Engineer: A protein surface that mixes charged side chains with aromatic ones poses a chemical problem: a binder has to cover the greasy parts while compensating the polar groups for the water they lose. Our target, the bleomycin resistance protein, offers such a site, and the binder is a 72-residue miniprotein.

Target sequence: MKFNKLIPELSVKDIHKSKKFYLEILGFKLNYERTEDQFAFISLNGAQMMIEQCNGHWETAELEYPYGRGINFQIEVENIEVILQNLKNHNISLFRDTMINNYSGFTQKEFIVQDPDGYLLRFSQAYSIQ

Starting binder: ATRFVVRAPRDFADYAAVVYRILDERFEGDYSIRVVKKDGRRLTVDVFKADDDDTRAAFEENGFTVFSVRPR

Backbone model:
Amino acid sequence: MKFNKLIPELSVKDIHKSKKFYLEILGFKLNYERTEDQFAFISLNGAQMMIEQCNGHWETAELEYPYGRGINFQIEVENIEVILQNLKNHNISLFRDTMINNYSGFTQKEFIVQDPDGYLLRFSQAYSIQ
Amino acid sequence: ATRFVVRAPRDFADYAAVVYRILDERFEGDYSIRVVKKDGRRLTVDVFKADDDDTRAAFEENGFTVFSVRPR
């Protein structure tokens, strides 16, 4: 695996809750983790992220829900419907419901969900119309 | 999963990424690793969904010493 040139690292309140959300519900792959540091490197379709339980190293100010205020992470995926179904199966409400945008030659489908700490994840998939 | 207890050739600051990179150079697929414990250069590493013999070889070819291999 080639590491991306930009890899966000998110401070999280509870690493175990975050791992369940990203790995079991969203279907991210766990690439590696450091148990003693409560740290995980995860990926989905070439998108790469790190999550680490809050430890004082990255808190530029006191963190309060929702974390990540003013940002979102757009993540292009290969099968957005599987992610949507998994979220529904776990009774997880979306931050913004599915939007379909039609362009010349392709359709874009996207939705936005909050992770356990409120970070905005904007999942997107483009379909060819032919 | 299989638990490997190994000694790294030096005390890497980013020890988990180093271990992952060594394996990633040899494997494709859905493998993952968990560094359960680090004590200086000694690492306890759980490896998921990878062949045990290939994993040992990857460690040894990169200057790691493998002390034990235990399926879990």
């Amino acid at each position: 695996m080639k590491f991306n040139k930009l890899i966000p690292e998110l401070s999280v309140k509870d690493i175990h809750k975050s791992k369940k959300f990203y790995l079991e519900i969203l279907g991210f792959k766990l690439n590696y983790e450091r148990t003693e540091d409560q740290f995980a490197f995860i990926s989905l379709n070439g998108a790469q992220m790190m999550i680490e339980q809050c430890n004082g190293h990255w808190e530029t100010a006191e963190l309060e829900y929702p974390y990540g205020r003013g940002i979102n992470f757009q993540i292009e995926v290969e099968n957005i419907e599987v992610i949507l179904q998994n979220l529904k199966n776990h009774n997880i409400s979306l931050f913004r419901d599915t939007m379909i945008n039609n362009y010349s030659g392709f359709t874009q489908k996207e939705f936005i969900v909050q992770d356990p700490d409120g970070y905005l994840l904007r999942f997107s998939q483009a379909y060819s119309i032919q | 999963a299989t638990r490997f207890v190994v000694r790294a050739p030096r005390d890497f600051a980013d020890y988990a990424a180093v271990v992952y990179r060594i394996l990633d150079e040899r494997f494709e697929g859905d493998y993952s690793i968990r560094v359960v414990k680090k004590d200086g250069r000694r690492l306890t590493v759980d490896v998921f969904k990878a062949d045990d013999d290939d994993t040992r070889a990857a460690f040894e070819e990169n200057g790691f010493t493998v002390f034990s291999v235990r399926p879990r």

Analyst: All structures and binding outcomes here are computed predictions, not assay measurements. Each mutant is built on and compared with the reference, meaning the best design so far. At the start, the binder's second strand pairs with the target's backbone from Asn31 to Thr35, while its first helix lies across the target's Met1, Phe3, Tyr32 and Arg34.

Engineer: Judge the D39R mutant: does binding to the target drop?

Analyst: No, predicted binding climbs, and this mutant becomes the reference. Position 39 is on the binder's second strand, where neither aspartate nor arginine keeps a lasting hold on the target in this comparison. A positive charge may suit the target's acidic Glu36 and Asp37, but direct contacts don't explain the gain.

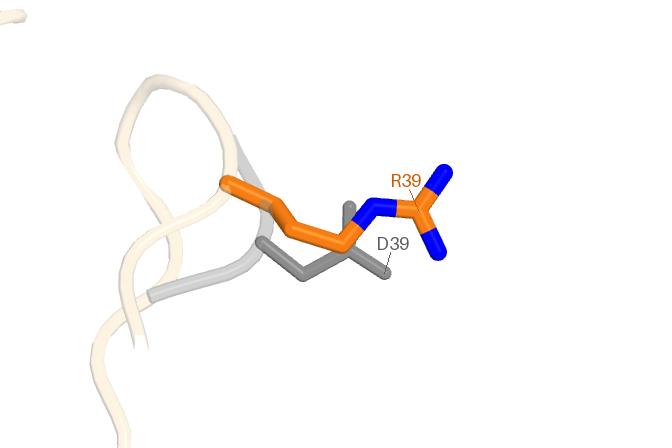
D39R, with no target residue near enough to draw; close-ups show the old side chain in gray, the new in orange and target residues in blue. In every panel, a dashed line is a polar contact in that particular model; some don't hold up in repeat predictions, and the text doesn't count them.

Engineer: What outcome would you anticipate from D14G with A16G?

Analyst: A steep decline in predicted binding, with no reliable placement of the binder. Its loop residue Asp14 has no stable target contact, but Ala16, on the first helix, rests against the target's Tyr32 and Arg34. Glycine removes that methyl group and may loosen the helix, though either change could contribute.

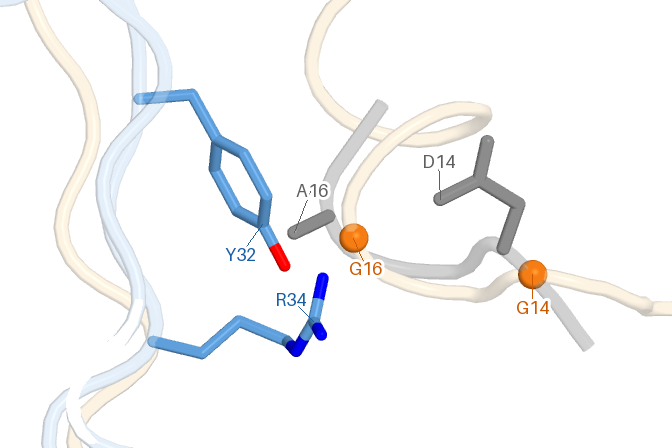
A16G and D14G, with the target's Tyr32 and Arg34.

Engineer: Summarise the binding consequence of G29Q.

Analyst: Essentially unaltered binding is predicted, so Gly29 stays. In the reference, this binder loop residue hydrogen-bonds through its backbone to the target's Lys29, whereas glutamine only grazes that lysine. The bond appears dispensable.

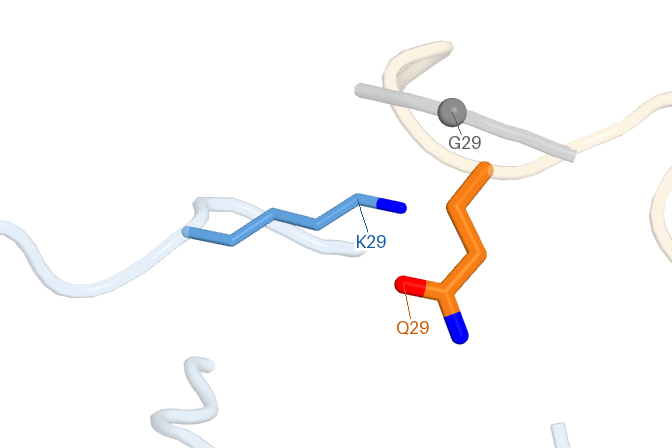
G29Q beside the target's Lys29.

Engineer: Would D24L with R34M be considered affinity-maturing?

Analyst: No, predicted affinity erodes badly, and no dependable complex emerges. In the reference, the binder's helical Asp24 lies against the target's Met1 and hydrogen-bonds to its backbone, while the binder's strand residue Arg34 forms a salt bridge with the target's Glu33. Hydrophobic side chains can supply neither polar interaction, but the pair leaves open which loss matters more.

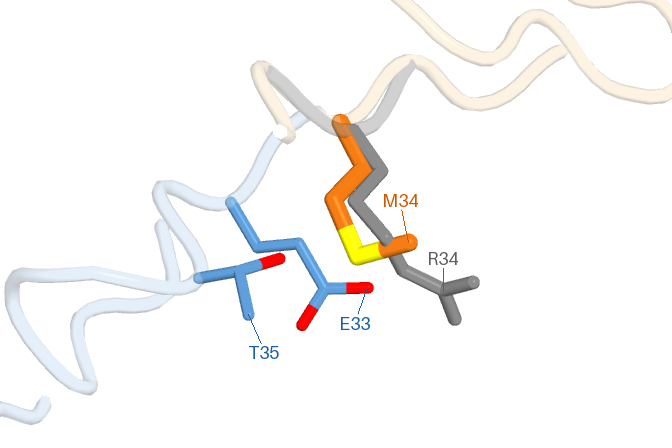
R34M laid onto the reference's pose, with the target's Glu33 and Thr35.

Engineer: Tell me what D24N with Y31F does to affinity.

Analyst: It raises predicted affinity, and both changes are carried forward. The binder's Asn24 keeps aspartate's contacts with the target's Met1, and its loop residue 31 only skims the target with either ring. The differences lie mostly elsewhere: the binder's Tyr20 reaches the target's Phe3, and the binder's Ser32 meets the target's Asn31. The target's Lys29 trades its bond to the binder's Gly29 for a salt bridge with neighbouring Asp30. A small resettling may explain the gain, with neither change credited alone.

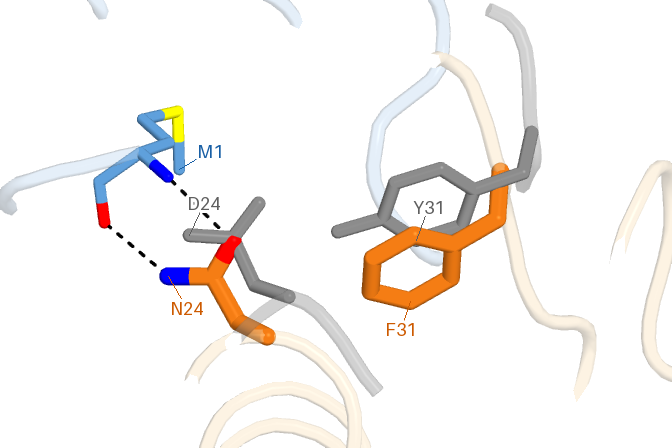
D24N and Y31F, with the target's Met1.

Engineer: Judge A17W: does binding drop?

Analyst: Yes, it is predicted to drop. Ala17, on the binder's helix, sits against the target's Tyr32, and tryptophan touches both that ring and the target's Phe3. Extra aromatic contact sounds attractive, but the larger side chain may fit awkwardly between helix and target. Alanine stays.

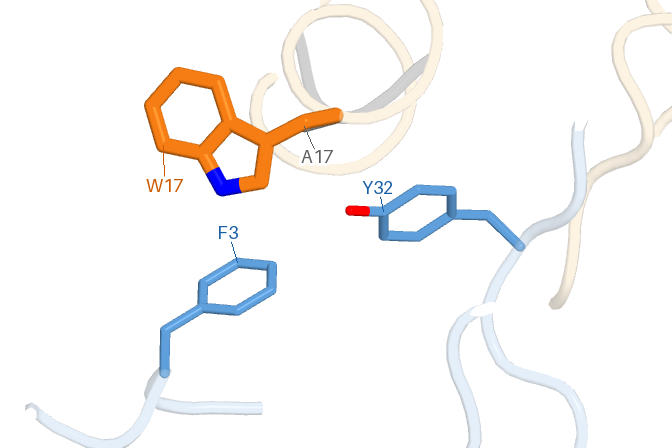
A17W, with the target's Phe3 and Tyr32.

Engineer: What would you anticipate from R21Q with N24D?

Analyst: An improvement in modelled binding, giving a new reference. On the binder's helix, Gln21 keeps arginine's contact with the target's Phe3 and adds a hydrogen bond to the backbone of the target's Met1. Position 24 returns to aspartate with the same contacts. The target's Lys29 now hydrogen-bonds to the binder's Tyr20 and Gly29, giving up Asp30. Tyr20 also leaves the target's Phe3, and the binder's Ser32 shifts from the target's Asn31 to Leu30. The glutamine's new bond is a plausible contributor, though this mutant doesn't isolate it.

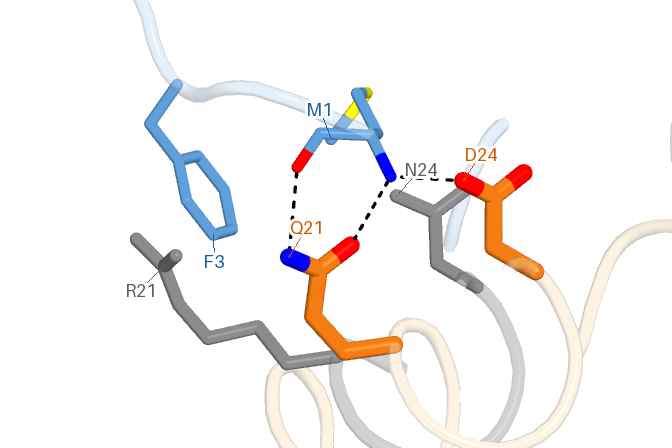
R21Q and N24D, with the target's Met1 and Phe3.

Engineer: Summarise the consequence of I33K.

Analyst: Greatly reduced binding is predicted, with no trustworthy docking. The binder's Ile33, in the second strand, makes backbone hydrogen bonds with the target's Asn31 and Glu33 and leans on the target's Tyr32. Lysine has the same backbone groups, so the likely trouble is a flexible, charged side chain replacing a hydrophobic one that favors strands.

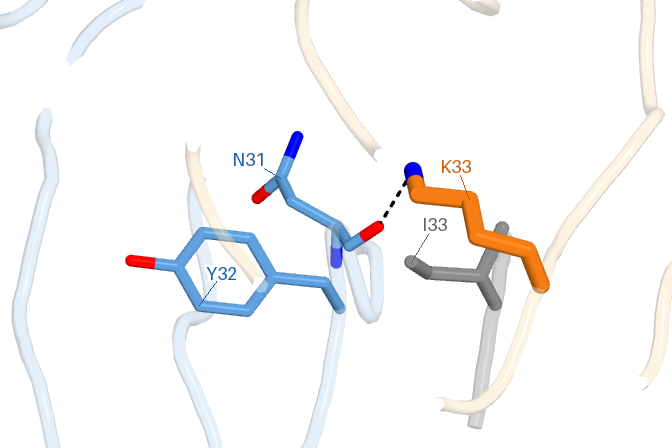
I33K, with the target's Asn31 and Tyr32.

Engineer: Would A16W with D30Y mature affinity?

Analyst: No, computed affinity erodes sharply, and the binder's position becomes uncertain. Its loop residue Asp30 only brushes the target's Lys29 in this reference, whereas its Ala16 nestles against the target's Tyr32 and Arg34. Crowding by tryptophan is a reasonable suspicion, although the loop change may share the blame.

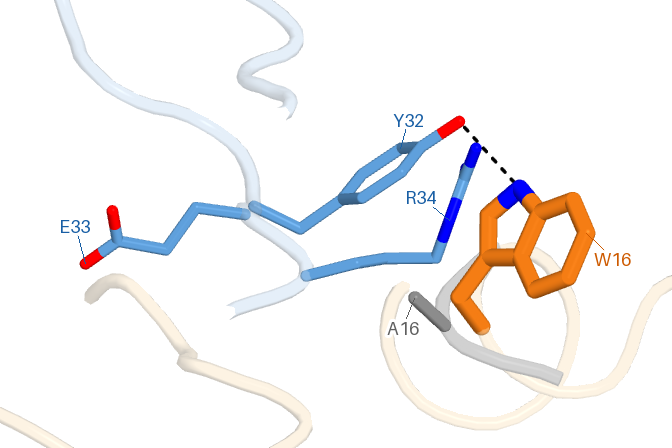
A16W, with the target's Tyr32, Glu33 and Arg34.

Engineer: Tell me what A16F with R34H does to affinity.

Analyst: It lowers predicted affinity severely, again leaving no credible bound arrangement. Phenylalanine puts a ring where the binder's alanine meets the target's Tyr32 and Arg34. Histidine at binder position 34, shorter than arginine and mostly neutral, is unlikely to preserve the salt bridge to the target's Glu33. Either could be costly.

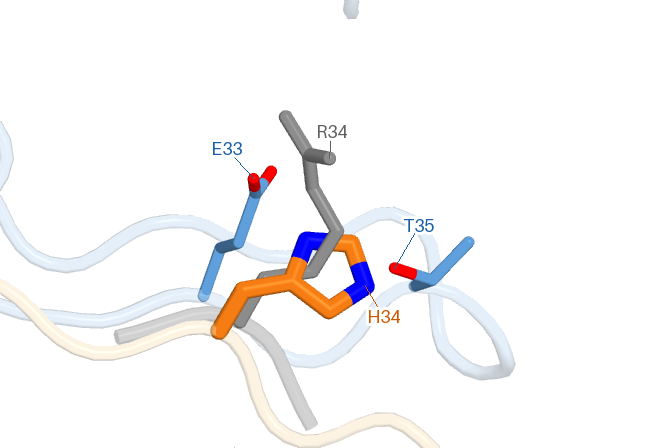
R34H, with the target's Glu33 and Thr35.

Engineer: Judge Y15E with A17E: does binding drop?

Analyst: No, predicted binding holds about steady, and the reference stays. The binder's helical Tyr15 lies on the target's Arg34 and hydrogen-bonds to the target's Asp37, while Glu15 scarcely reaches that arginine. However, the binder's Asp14 gains a salt bridge to it, and Glu17 contacts the target's Phe3 as well as Tyr32. Gains and losses may cancel.

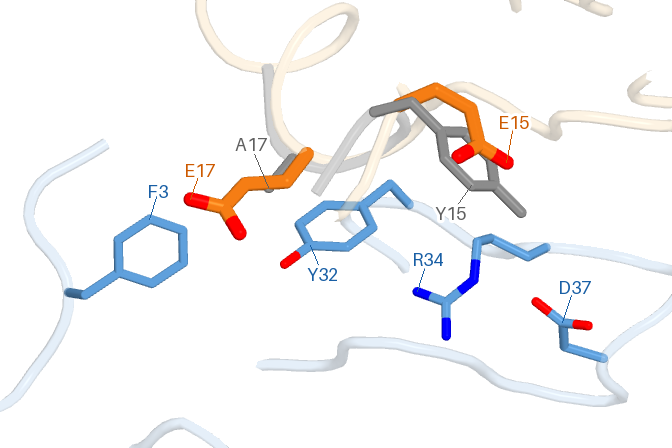
A17E and Y15E, with the target's Phe3, Tyr32, Arg34 and Asp37.

Engineer: What would you anticipate from V35Y with V36N?

Analyst: A large predicted decline, without a well-defined complex. The binder's Val35 pairs its backbone with the target's Glu33 and Thr35, and its Val36 lightly touches the target's Thr35 and Glu36. Valine's branched side chain favors an extended backbone, so losing both may undermine the pairing strand.

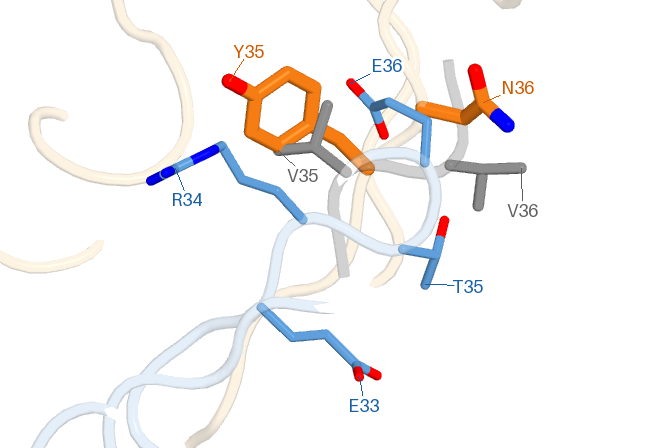
V35Y and V36N, with the target's Glu33, Arg34, Thr35 and Glu36.

Engineer: Summarise the consequence of A17V.

Analyst: Reduced binding is predicted. Valine touches the target's Phe3 as well as Tyr32, but the binder's Tyr15 and Tyr20 lose their hydrogen bonds to the target's Asp37 and Lys29, respectively. Valine suits helices less well than alanine and may shift this one. As with tryptophan, reaching Phe3 doesn't guarantee a gain.

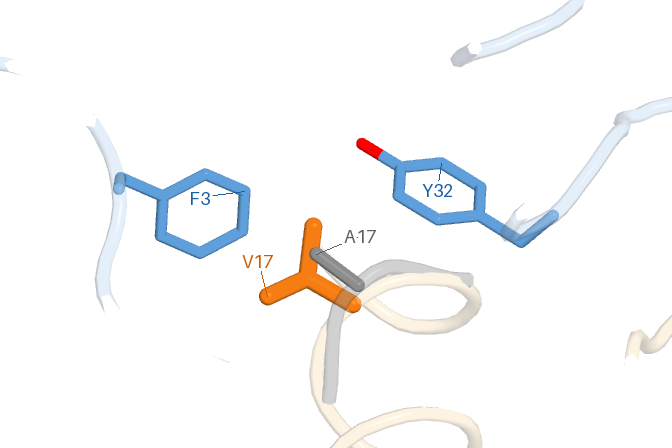
A17V, with the target's Phe3 and Tyr32.

Engineer: Would Q21M with R34Y count as affinity-maturing?

Analyst: No, it erodes predicted affinity. The binder's Met21 still touches the target's Phe3 but loses the hydrogen bond to the target's Met1. The binder's Tyr34 lies against the target's Leu30 and Glu33 without a salt bridge. Elsewhere, the binder's Ser32 gains a bond to that leucine's backbone, while its Tyr20 loses one to the target's Lys29. The new contacts apparently don't repay the polar losses.

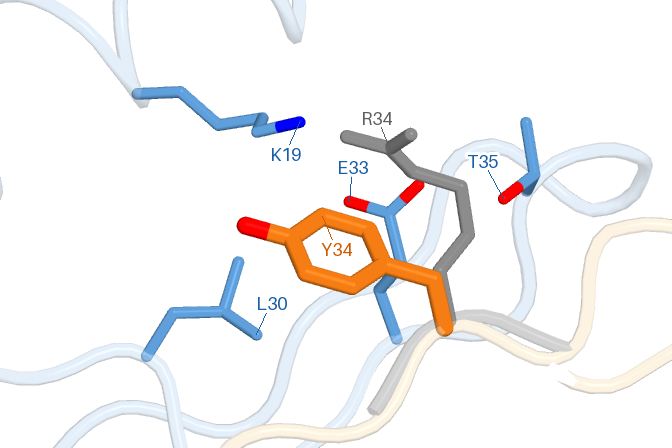
R34Y, with the target's Lys19, Leu30, Glu33 and Thr35.

Engineer: Tell me what F27I with R72L does to affinity.

Analyst: It raises computed affinity, and both changes enter the reference. These binder loop positions have no persistent target contact before or after. The target's Lys29 exchanges its hydrogen bond with the binder's Gly29 for packing and a salt bridge with the binder's Asp30. The loop may settle differently, but the contacts don't establish a cause.

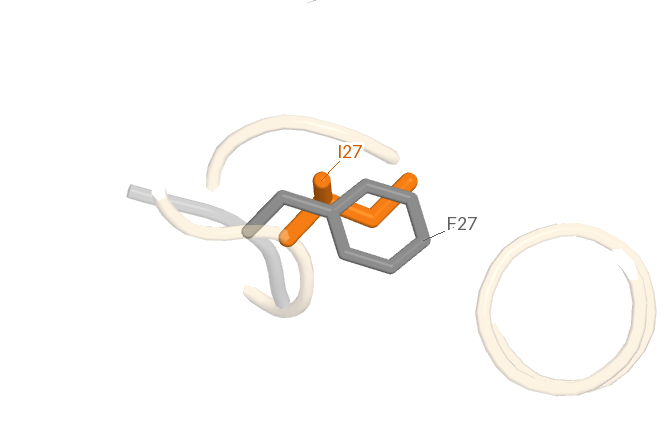
F27I, with no target residue close enough to draw.

Engineer: Judge F31A with R34Q: does binding drop?

Analyst: Yes, predicted binding drops steeply. The binder's Gln34 still touches the target's Glu33, with a hydrogen bond replacing the salt bridge. The binder's Phe31 only skims the target's Lys29, Leu30 and Asn31, and alanine loses just the leucine. These modest differences hardly explain so large a fall; the ring might also support the binder's own fold.

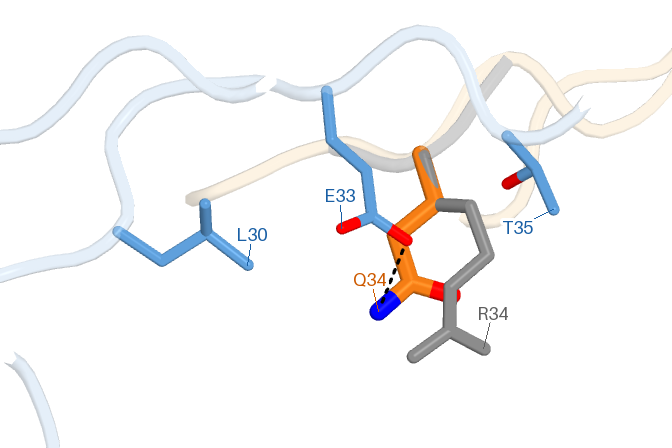
R34Q, with the target's Leu30, Glu33 and Thr35.

Engineer: What would you anticipate from Q21R with K38R?

Analyst: A decline in expected binding, so neither is kept. The binder's Arg21 retains the target's Phe3 but loses the bond to the target's Met1. On the binder's strand, Arg38 preserves the backbone hydrogen bond to the target's Glu36, which the binder's Lys37 now touches too. The binder's Tyr15 loses its bond to the target's Asp37. This fits a preference for glutamine at 21, without isolating it.

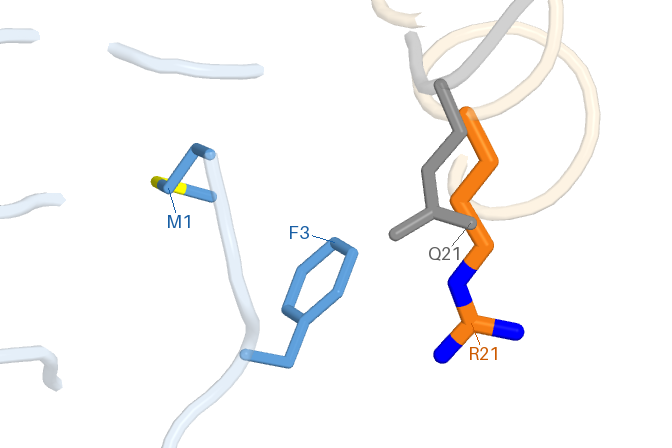
Q21R, with the target's Met1 and Phe3.

Engineer: Which design comes out best overall?

Analyst: The one carrying R21Q, F27I, Y31F, D39R and R72L, predicted to bind far better than the start. Its interface is confidently modelled, and here its Arg39 does form a salt bridge with the target's Glu36.

Final binder: ATRFVVRAPRDFADYAAVVYQILDERIEGDFSIRVVKKRGRRLTVDVFKADDDDTRAAFEENGFTVFSVRPL

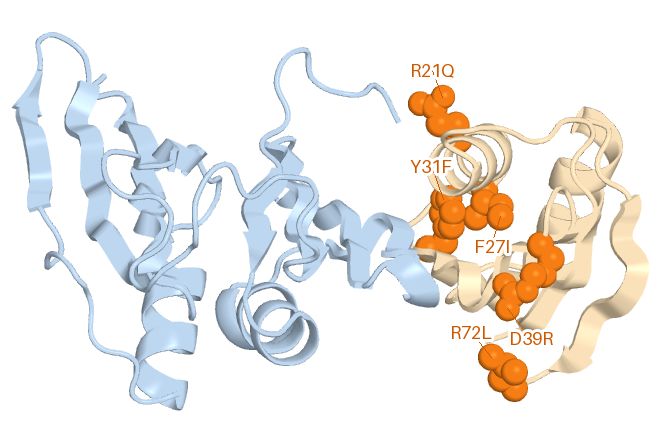
The whole final complex, with the target in pale blue, the binder in pale orange and side chains that differ from the start as orange spheres.

Engineer: So what does this target want from a binder?

Analyst: The predictions favor a strand paired with the target's backbone from Asn31 to Thr35, with branched hydrophobic residues at binder positions 33 and 35. Arginines at binder positions 34 and 39 complement the target's Glu33 and Glu36, and the binder's Asp30 complements the target's Lys29, with an aromatic residue following it at 31.

On the binder's helix, they favor alanines at 16 and 17 against the target's Tyr32, and tyrosines at 15 and 20 that both pack and hydrogen-bond, although glutamates at 15 and 17 together are tolerated. Glutamine at 21 and aspartate or asparagine at 24 engage the backbone of the target's Met1.

They argue against lysine at binder position 33 and tryptophan or valine at 17. With less certainty, because the changes come in pairs, they also disfavor glycine or large rings at 16, hydrophobic residues at 21 and 24, alanine at 31, and replacing the binder's Arg34 or its valines at 35 and 36.